# Three helices on a CBS domain: learning an interface one mutation at a time

The target is a CBS domain-containing protein from Bacillales. CBS domains usually work in pairs, and many of them sense nucleotides. The binder is a minibinder of 67 residues, folded as three helices.

The target's sequence: MKSVKDIMTSDVSVCRTDDCLSDAASLMKQKNIGAVPVCDTQGNLMGMVTDRDLVIRGYADKRPDSAPLQQVMSDHLFHCTPECSLEEASRIMAEHQVRRLPVVENGQLMGIISLGDLSTEEMSDEAAGEALQDISERPELH

The starting binder's sequence: SAAADEFVDRAMEAVRAKRAAHGGRLDRDQLAQLVVEFMAMKRELGLSEDEYREVYRRLRARVRAEQ

Predicted structure:
């Protein structure tokens, strides 16, 4: 039985708590991602920052781009453990409408799992793959 | 089983809603959202792995029948 640790991305690009808004924005652009974990120097997960956070809490509140990420990041973290089942990770992501879920053990960031990771794994099963392919296609005319 | 029947009905409703919102064809991201919903529902309804595989076969049949 697969768990989150088996499919997660373990080489995760992160920001630090004293990085600024522009550091997060640059990383998001460079990696083409919309959410970045924020860690301390020891790898403990302190929060998440999204491109929406940068716009709504940063730009709209007129914060300078040199402001620290702590001013805009979310500290209400939804996360799972490396041993978490794929179904439980999916429940957390669906319930809280998050697209990337940090994987945490003893406070430390171990990886991140995305909607894409979960769907790719699910589609590898023959029954699921065939159904999902048909679902994604436009209905045929008769 | 009653859980499998409920899964298929709810999954078809989700498919119809997603298709209606996006013109019938789903891109990779929209499909991933459905997949995550289905996995969450598997857990909610307590489907076994064999039941889960079977509901996908039933879902495929329903999707093809409604075209």
């Amino acid at each position: 039985m697969k768990s989150v640790k088996d499919i997660m991305t373990s080489d995760v690009s992160v920001c630090r708590t004293d990085d600024c808004l522009s550091d997060a924005a640059s990383l998001m652009k460079q990696k083409n991602i919309g959410a970045v974990p924020v860690c301390d120097t020891q790898g403990n997960l302190m929060g998440m920052v999204t491109d929406r956070d940068l716009v709504i809490r940063g730009y709209a509140d007129k914060r300078p781009d040199s402001a620290p990420l702590q001013q805009v990041m979310s500290d209400h973290l939804f996360h799972c453990t490396p041993e978490c089942s794929l179904e439980e990770a999916s429940r957390i992501m669906a319930e809280h409408q998050v697209r990337r879920l940090p994987v945490v053990e003893n406070g430390q960031l171990m990886g991140i799992i995305s909607l894409g990771d979960l769907s790719t794994e699910e589609m590898s099963d023959e029954a699921a793959g065939e159904a999902l392919q048909d679902i994604s296609e436009r209905p045929e005319l008769h | 089983s009653a859980a499998a029947d409920e899964f298929v009905d709810r999954a078809m409703e989700a498919v119809r809603a997603k298709r209606a919102a996006h013109g019938g064809r789903l891109d990779r991201d929209q499909l991933a959202q459905l997949v995550v919903e289905f996995m969450a529902m598997k857990r909610e309804l307590g489907l076994s792995e064999d039941e889960y595989r079977e509901v996908y076969r039933r879902l495929r049949a329903r999707v093809r029948a409604e075209q």

The starting design lays its second and third helices across the target's helices, while its first helix and the loop after it reach the target's tail around Ser136 to Pro139. Greasy binder residues fill the middle: Val36 sits among the target's Ser90, Ala94, Leu115 and Leu118, and Leu31 meets Met123 and Leu132. The binder's Tyr56 lies over Ala127, Ala128, Ala131 and Leu132, and also hydrogen-bonds to Glu122. Charged pairs ring this core, such as the binder's Lys42 with the target's Glu87, and Arg60 with Glu130 and Asp134.

Every verdict on binding below comes from a score computed on a modelled interface, and the structures are modelled too; nothing was measured. Whether any of these designs really binds is unknown. Each round tests mutations on the working design, the best version so far.

## p.Phe7Val

Does p.Phe7Val, on the first helix, sacrifice predicted binding strength? No, the predicted strength improves, and the mutation enters the working design. Neither Phe7 nor Val7 has a steady contact with the target, so the gain isn't explained directly. Elsewhere, the binder's Leu31 picks up Ile135 and Arg60 picks up Asp134, but Phe38 loses Leu132 and Arg25 comes near the like-charged Arg138.

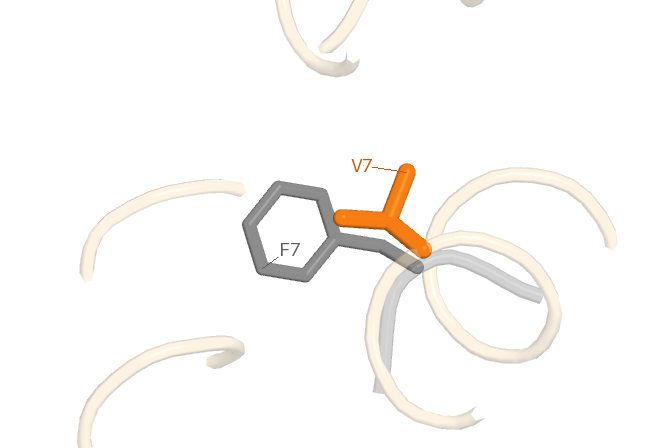
p.Phe7Val on the first helix, old side chain gray and new one orange, with no target residue close enough to be drawn. Throughout, dashed lines are the polar contacts of just the one model drawn; the text counts only contacts that most of the models share.

## p.Leu34Met with p.Arg53Glu

Is the variant with p.Leu34Met and p.Arg53Glu likely to gain or lose affinity? The prediction is a loss, so the working design stays as it was. Position 34, on the second helix, has only a slight contact with the target's Ile135 either way. On the third helix, Arg53 pairs with Asp125 and rests on Ala127; Glu53 keeps only Ala127. Glutamate shares aspartate's negative charge and can't replace that salt bridge, which may be part of the loss.

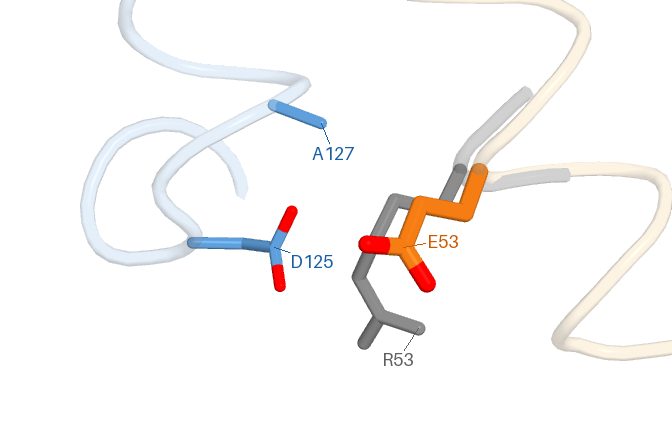
p.Arg53Glu on the third helix, beside the target's Asp125 and Ala127.

## p.Val15Ser with p.Arg25Lys

If you were deciding whether to order the variant with p.Val15Ser and p.Arg25Lys, would it bind better or worse than the working design? Worse, by the prediction, and neither mutation is kept. Val15, on the first helix, packs against the target's Ile135, where Ser15 makes only a faint contact. In the loop, Lys25 loses Arg25's packing on Arg138. Serine is smaller and more polar than valine, a poorer match for isoleucine, though the two changes can't be separated here.

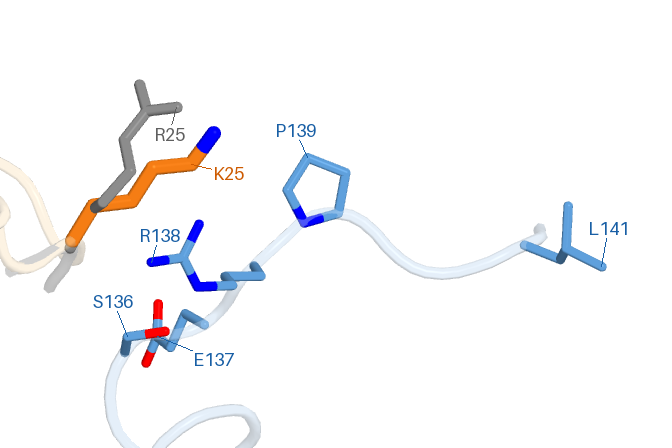
p.Arg25Lys in the loop, near the target's Ser136, Glu137, Arg138, Pro139 and Leu141.

## p.Ala32Leu with p.Tyr56Phe

Keep or toss p.Ala32Leu plus p.Tyr56Phe? Toss: predicted binding worsens by a wide margin, and the working design is unchanged. Ala32 sits on the second helix against the target's Leu115, and Tyr56 on the third helix covers the alanines and Leu132 while bonding to Glu122. The variant's pose is too uncertain to read new contacts from. Phenylalanine keeps the aromatic ring but lacks the hydroxyl, so it can't make the side-chain hydrogen bond to Glu122. That may matter, as may the bulkier Leu32.

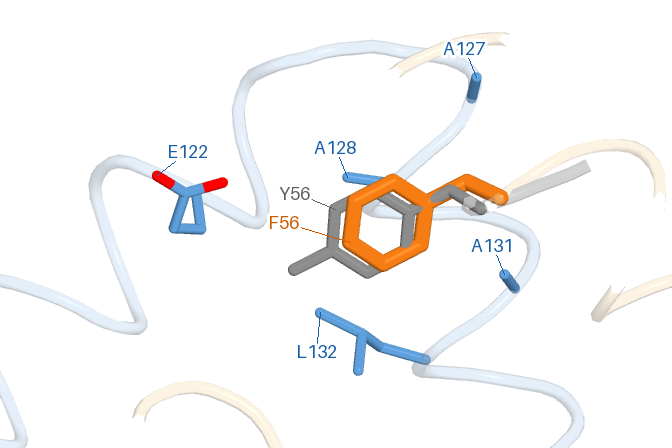
p.Tyr56Phe on the third helix, with the target's Glu122, Ala127, Ala128, Ala131 and Leu132.

## p.Asp29Glu with p.Leu31Ala

How does binding shift, if at all, with p.Asp29Glu and p.Leu31Ala? It is predicted to shift sharply downward, so both are left out. Both residues are on the second helix. Glu29 still pairs with the target's Arg99, as Asp29 did. Leu31, though, packs on Met123, Leu132, Ile135 and Ser136, and Ala31 has only light contact with Met123 and Ser136. The lost greasy bulk is a plausible contributor, but the binder's Arg19 also loses hydrogen bonds to the backbone of Asp134 and Ile135.

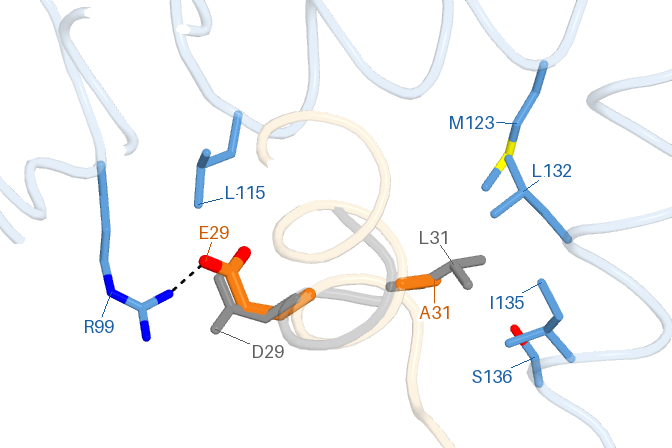
p.Leu31Ala and p.Asp29Glu on the second helix, near the target's Arg99, Leu115, Met123, Leu132, Ile135 and Ser136.

## p.Leu31Val with p.Gln33Glu

With p.Leu31Val and p.Gln33Glu, does the binder attach to the target better than before? Yes, it is predicted to attach better, and both mutations join the working design. Val31 keeps its packing on the target's Leu132 and Ser136 but gives up Met123 and Ile135. Glu33, also on the second helix, forms a salt bridge with Arg99, where Gln33 had little contact. In this model Asp29 loses its own pairing with Arg99. The new opposite charge may help, though the pair was tested only together.

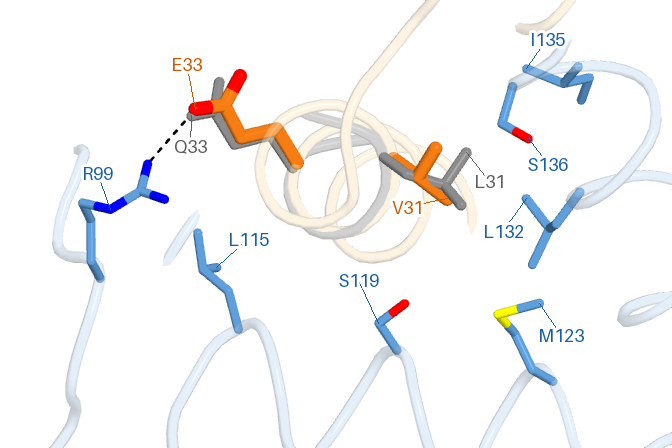
p.Leu31Val and p.Gln33Glu on the second helix, with the target's Arg99, Leu115, Ser119, Met123, Leu132, Ile135 and Ser136.

## p.Arg25Val with p.Arg43Glu

Do p.Arg25Val and p.Arg43Glu sacrifice binding strength? No, the predicted strength is preserved, about level with the working design, which doesn't change. Val25 still packs on the target's Arg138. On the second helix, Arg43 touches Glu87, Glu88 and Arg91, pairing with Glu88 but sitting near Arg91's matching charge. Glu43 reverses the situation, losing the salt bridge and facing Glu88 with like charge, but no longer crowding Arg91 with a second positive charge. Those effects may roughly cancel.

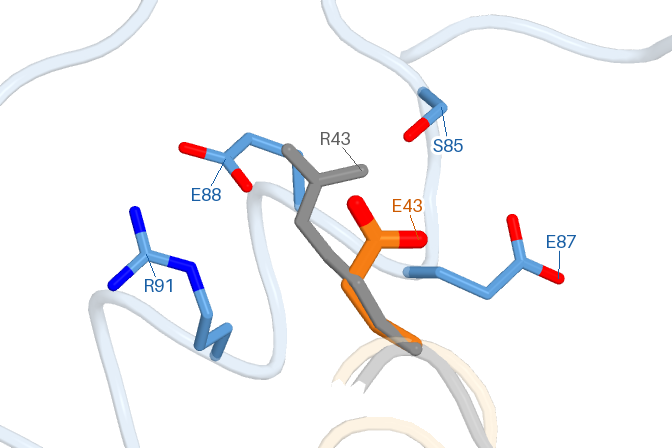
p.Arg43Glu on the second helix, near the target's Ser85, Glu87, Glu88 and Arg91.

## p.Glu37Gln with p.Arg43Leu

Is the variant with p.Glu37Gln and p.Arg43Leu likely to gain or lose affinity? It is predicted to gain, and both mutations are carried forward. Residue 37 has no steady target contact before or after. Leu43 still packs on the target's Glu87, Glu88 and Arg91, without Arg43's salt bridge to Glu88 or its like charge near Arg91. An uncharged side chain that keeps the packing may suit this mixed-charge spot, but the pair doesn't show which mutation matters.

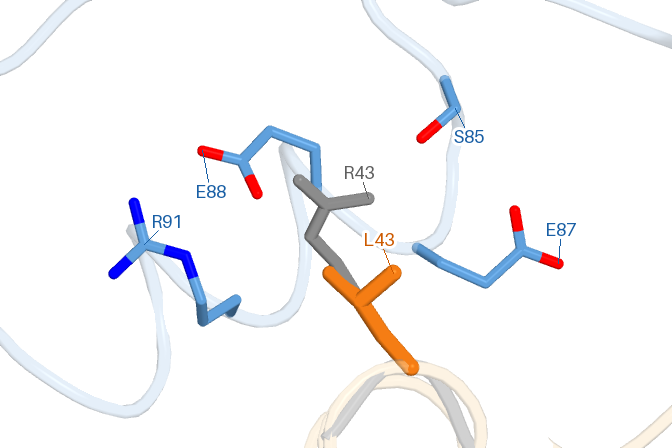
p.Arg43Leu on the second helix, with the target's Ser85, Glu87, Glu88 and Arg91.

## p.Arg25Val with p.Leu45Tyr

Would a variant with p.Arg25Val and p.Leu45Tyr be worth ordering over the working design? On predicted binding it's neither better nor worse, so the working design stands. Val25 keeps the packing on the target's Arg138, and residue 45, at the end of the second helix, has no steady target contact as leucine or tyrosine. The hydrogen bond from the binder's Gly23 backbone to Arg138 disappears, without a clear predicted cost.

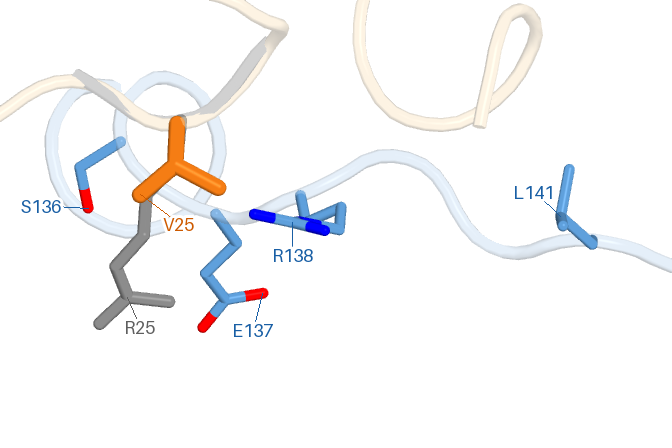
p.Arg25Val in the loop, near the target's Ser136, Glu137, Arg138 and Leu141.

## p.Tyr56Met with p.Arg64Ala

Are p.Tyr56Met and p.Arg64Ala, both on the third helix, a keep or a toss? Toss: predicted binding is far worse, and neither is adopted. Met56 still packs on the target's Ala127 and Ala128 but loses Ala131, Leu132 and both contacts with Glu122. Ala64 gives up Arg64's salt bridge with Asp134. Methionine is greasy but has neither an aromatic ring nor a hydroxyl, a likely handicap here, although the missing charge at 64 may share the blame.

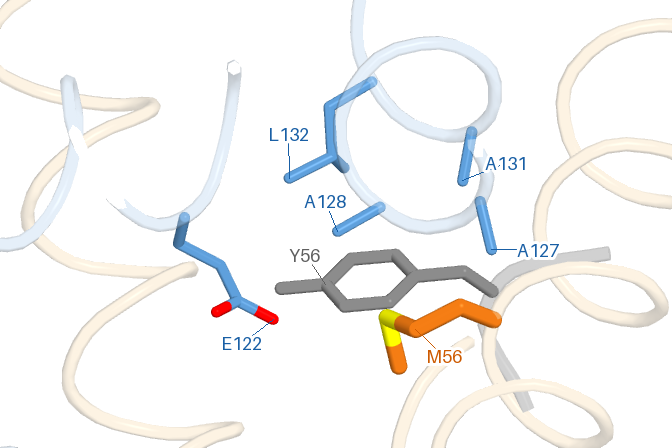
p.Tyr56Met on the third helix, with the target's Glu122, Ala127, Ala128, Ala131 and Leu132.

## p.Arg25Val

How does binding shift with p.Arg25Val alone? By the prediction it doesn't, and the working design keeps Arg25. Both side chains pack on the target's Arg138. Backbone hydrogen bonds from the binder's Gly23 and Leu26 drop out of the model, yet the prediction stays level. Arginine's charge seems to earn little here, perhaps because Arg138 is positive too.

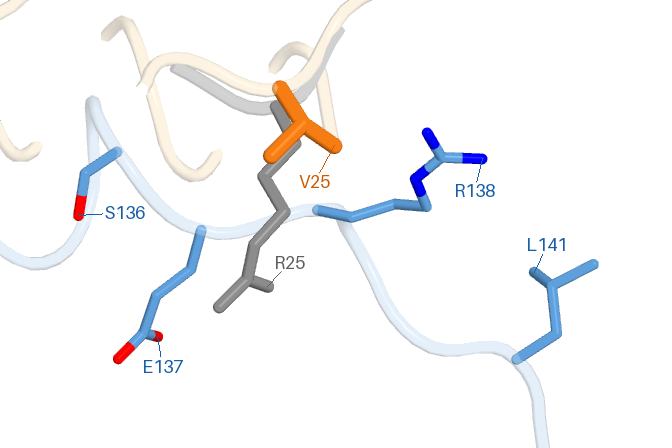
p.Arg25Val in the loop, with the target's Ser136, Glu137, Arg138 and Leu141.

## p.Ala4Val

After p.Ala4Val, near the start of the first helix, does the binder attach better than before? No, about as before, according to the prediction, and the working design remains the same. Neither side chain has a steady contact with the target, and no other contact changes, which fits the level result.

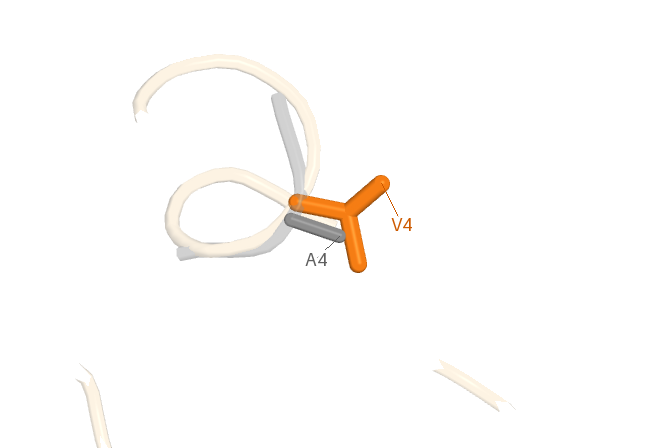
p.Ala4Val near the start of the first helix, with no target residue close enough to be drawn.

## p.Val36Thr with p.Tyr56Arg

Do p.Val36Thr and p.Tyr56Arg sacrifice binding strength? Yes, a great deal of it is predicted to go, and both are dropped. Val36 sits on the second helix in the pocket of Ser90, Ala94, Leu115 and Leu118, and Tyr56 holds its usual place by Glu122 and the alanines. The variant's placement is too unsure to say what replaces those contacts. Both mutations put more polar side chains against largely greasy surface, which may be the trouble, though their shares are unknown.

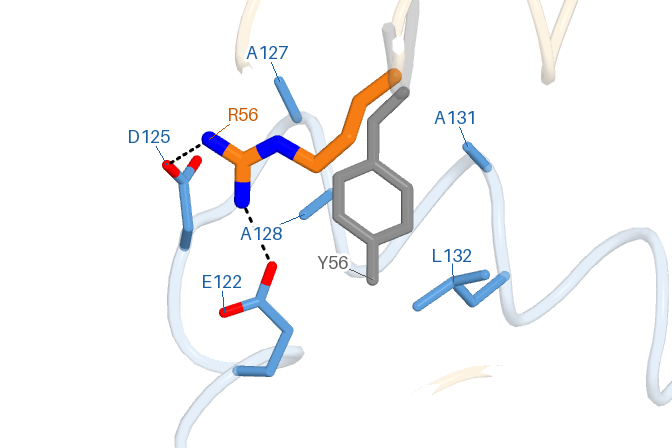
p.Tyr56Arg on the third helix, near the target's Glu122, Asp125, Ala127, Ala128, Ala131 and Leu132.

## p.Val63Ile with p.Arg64Lys

Are p.Val63Ile and p.Arg64Lys likely to move affinity either way? Probably not; affinity is predicted to hold, and the working design is left alone. Ile63, on the third helix, packs on the target's Asp134 and Ile135 just as Val63 does. Lys64 stays only loosely near Asp134, without Arg64's salt bridge. Both swaps are conservative, one greasy and one positively charged, which may be why little changes.

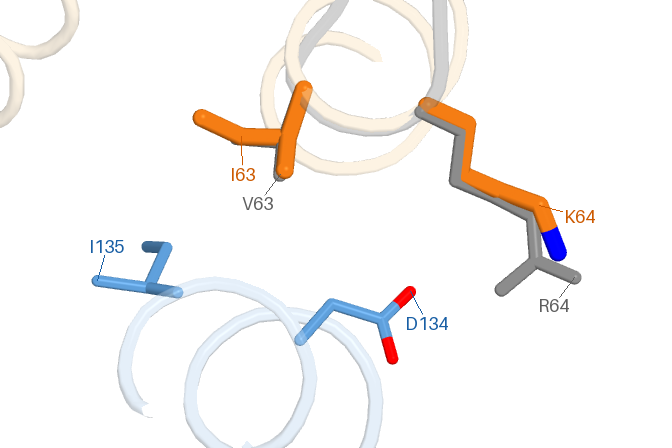
p.Val63Ile and p.Arg64Lys on the third helix, beside the target's Asp134 and Ile135.

## p.Ala32Trp with p.Met39Phe

Does the variant with p.Ala32Trp and p.Met39Phe bind better or worse than the working design? Far worse, by the prediction, so neither is taken up. On the second helix, Ala32 rests on the target's Leu115, and Met39 on Leu86, Glu87 and Glu122. No trustworthy pose emerges for the variant. Tryptophan is much larger than alanine and may not fit where the helix lies close to the target, but Phe39 could also contribute.

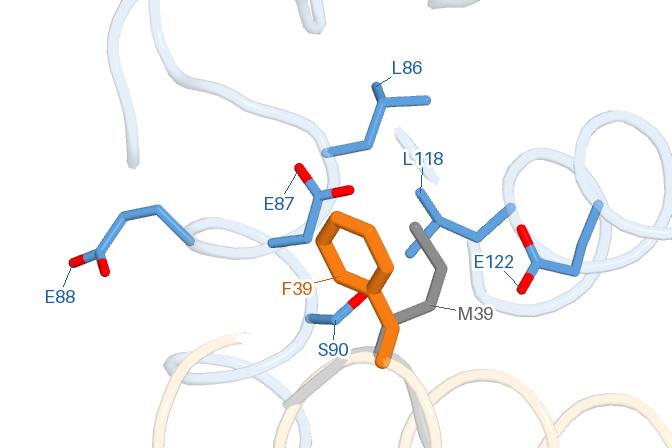
p.Met39Phe, laid onto the earlier design's pose, near the target's Leu86, Glu87, Glu88, Ser90, Leu118 and Glu122.

## p.Arg19His with p.Leu59Phe

Keep or toss p.Arg19His and p.Leu59Phe? Toss, since predicted binding worsens; the working design keeps Arg19 and Leu59. Arg19, on the first helix, hydrogen-bonds to the backbone of the target's Asp134, Ile135 and Glu137 and packs on Ile135 and Pro139. His19 has no steady contact at all. Phe59, on the third helix, keeps Ile135 and adds Leu132. Histidine is shorter than arginine, so losing Arg19's reach is the likelier cause, though not an isolated one.

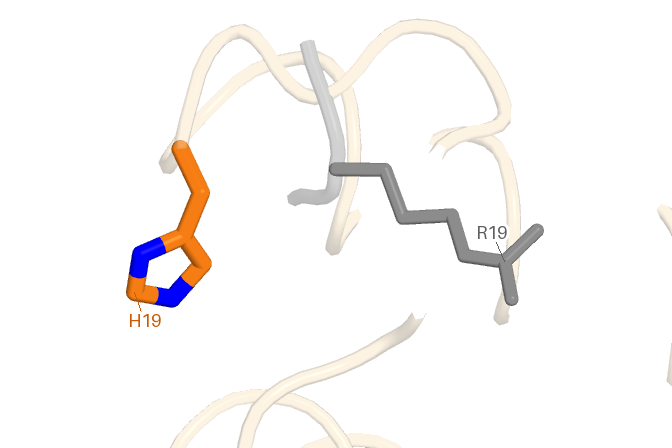
p.Arg19His on the first helix, with the old binder laid onto the new pose and no target residue close enough to be drawn.

## p.Val15Ile with p.Phe38Leu

How does binding shift with p.Val15Ile and p.Phe38Leu? It isn't predicted to shift, and the working design is unchanged. Ile15 packs on the target's Ile135 as Val15 does, one greasy side chain for another. On the second helix, Phe38 has only a weak contact with Leu132, and Leu38 has none that lasts. Small gains and losses elsewhere leave no clear advantage.

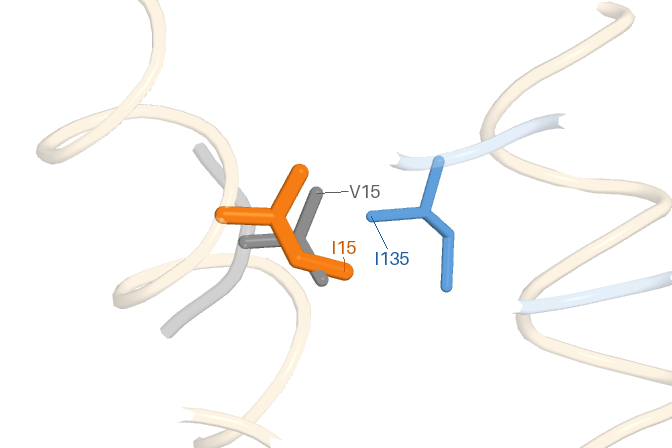
p.Val15Ile on the first helix, against the target's Ile135.

## The best design, and what this target wants

The best design carries p.Phe7Val, p.Leu31Val, p.Gln33Glu, p.Glu37Gln and p.Arg43Leu, and is predicted to bind far better than the start.

The final binder's sequence: SAAADEVVDRAMEAVRAKRAAHGGRLDRDQVAELVVQFMAMKLELGLSEDEYREVYRRLRARVRAEQ

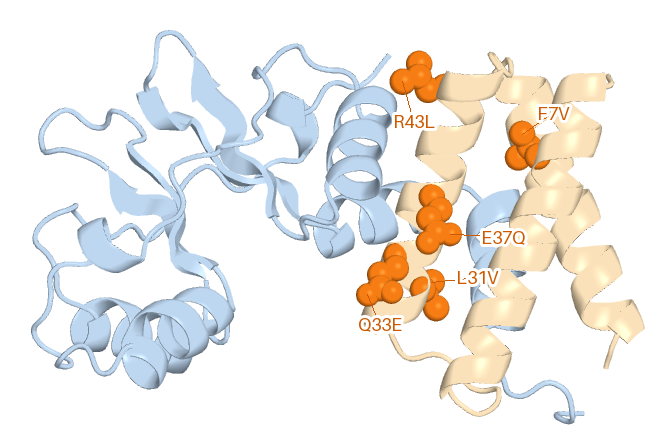
The whole final complex, target pale blue and binder pale orange, with the side chains that differ from the start as orange spheres.

The predictions favor a greasy, closely fitted center. Keep tyrosine at 56: phenylalanine, methionine and arginine all came in far weaker variants, though always with a partner mutation. Keep alanine at 32, since leucine and tryptophan appeared in similarly poor pairs. Val36 and Met39 are best left alone on the same cautious grounds. Position 31 wants leucine or valine rather than alanine, and position 15 valine or isoleucine rather than serine.

Around that center, match charges. Arg53 suits the target's Asp125, Arg19 reaches the backbone of its tail, and Glu33 can pair with Arg99. Position 64 accepts arginine or lysine near Asp134. At 43, between the target's acids and Arg91, neutral leucine came with a gain and glutamate with no change, both in pairs.

Other positions are more forgiving. Arg25 can become valine with no predicted change. Contact isn't everything, either: p.Phe7Val helped on its own without touching the target, while p.Ala4Val did nothing. What to avoid is polar or shrunken side chains in the greasy center, oversized ones at 32, and negative charge facing Asp125.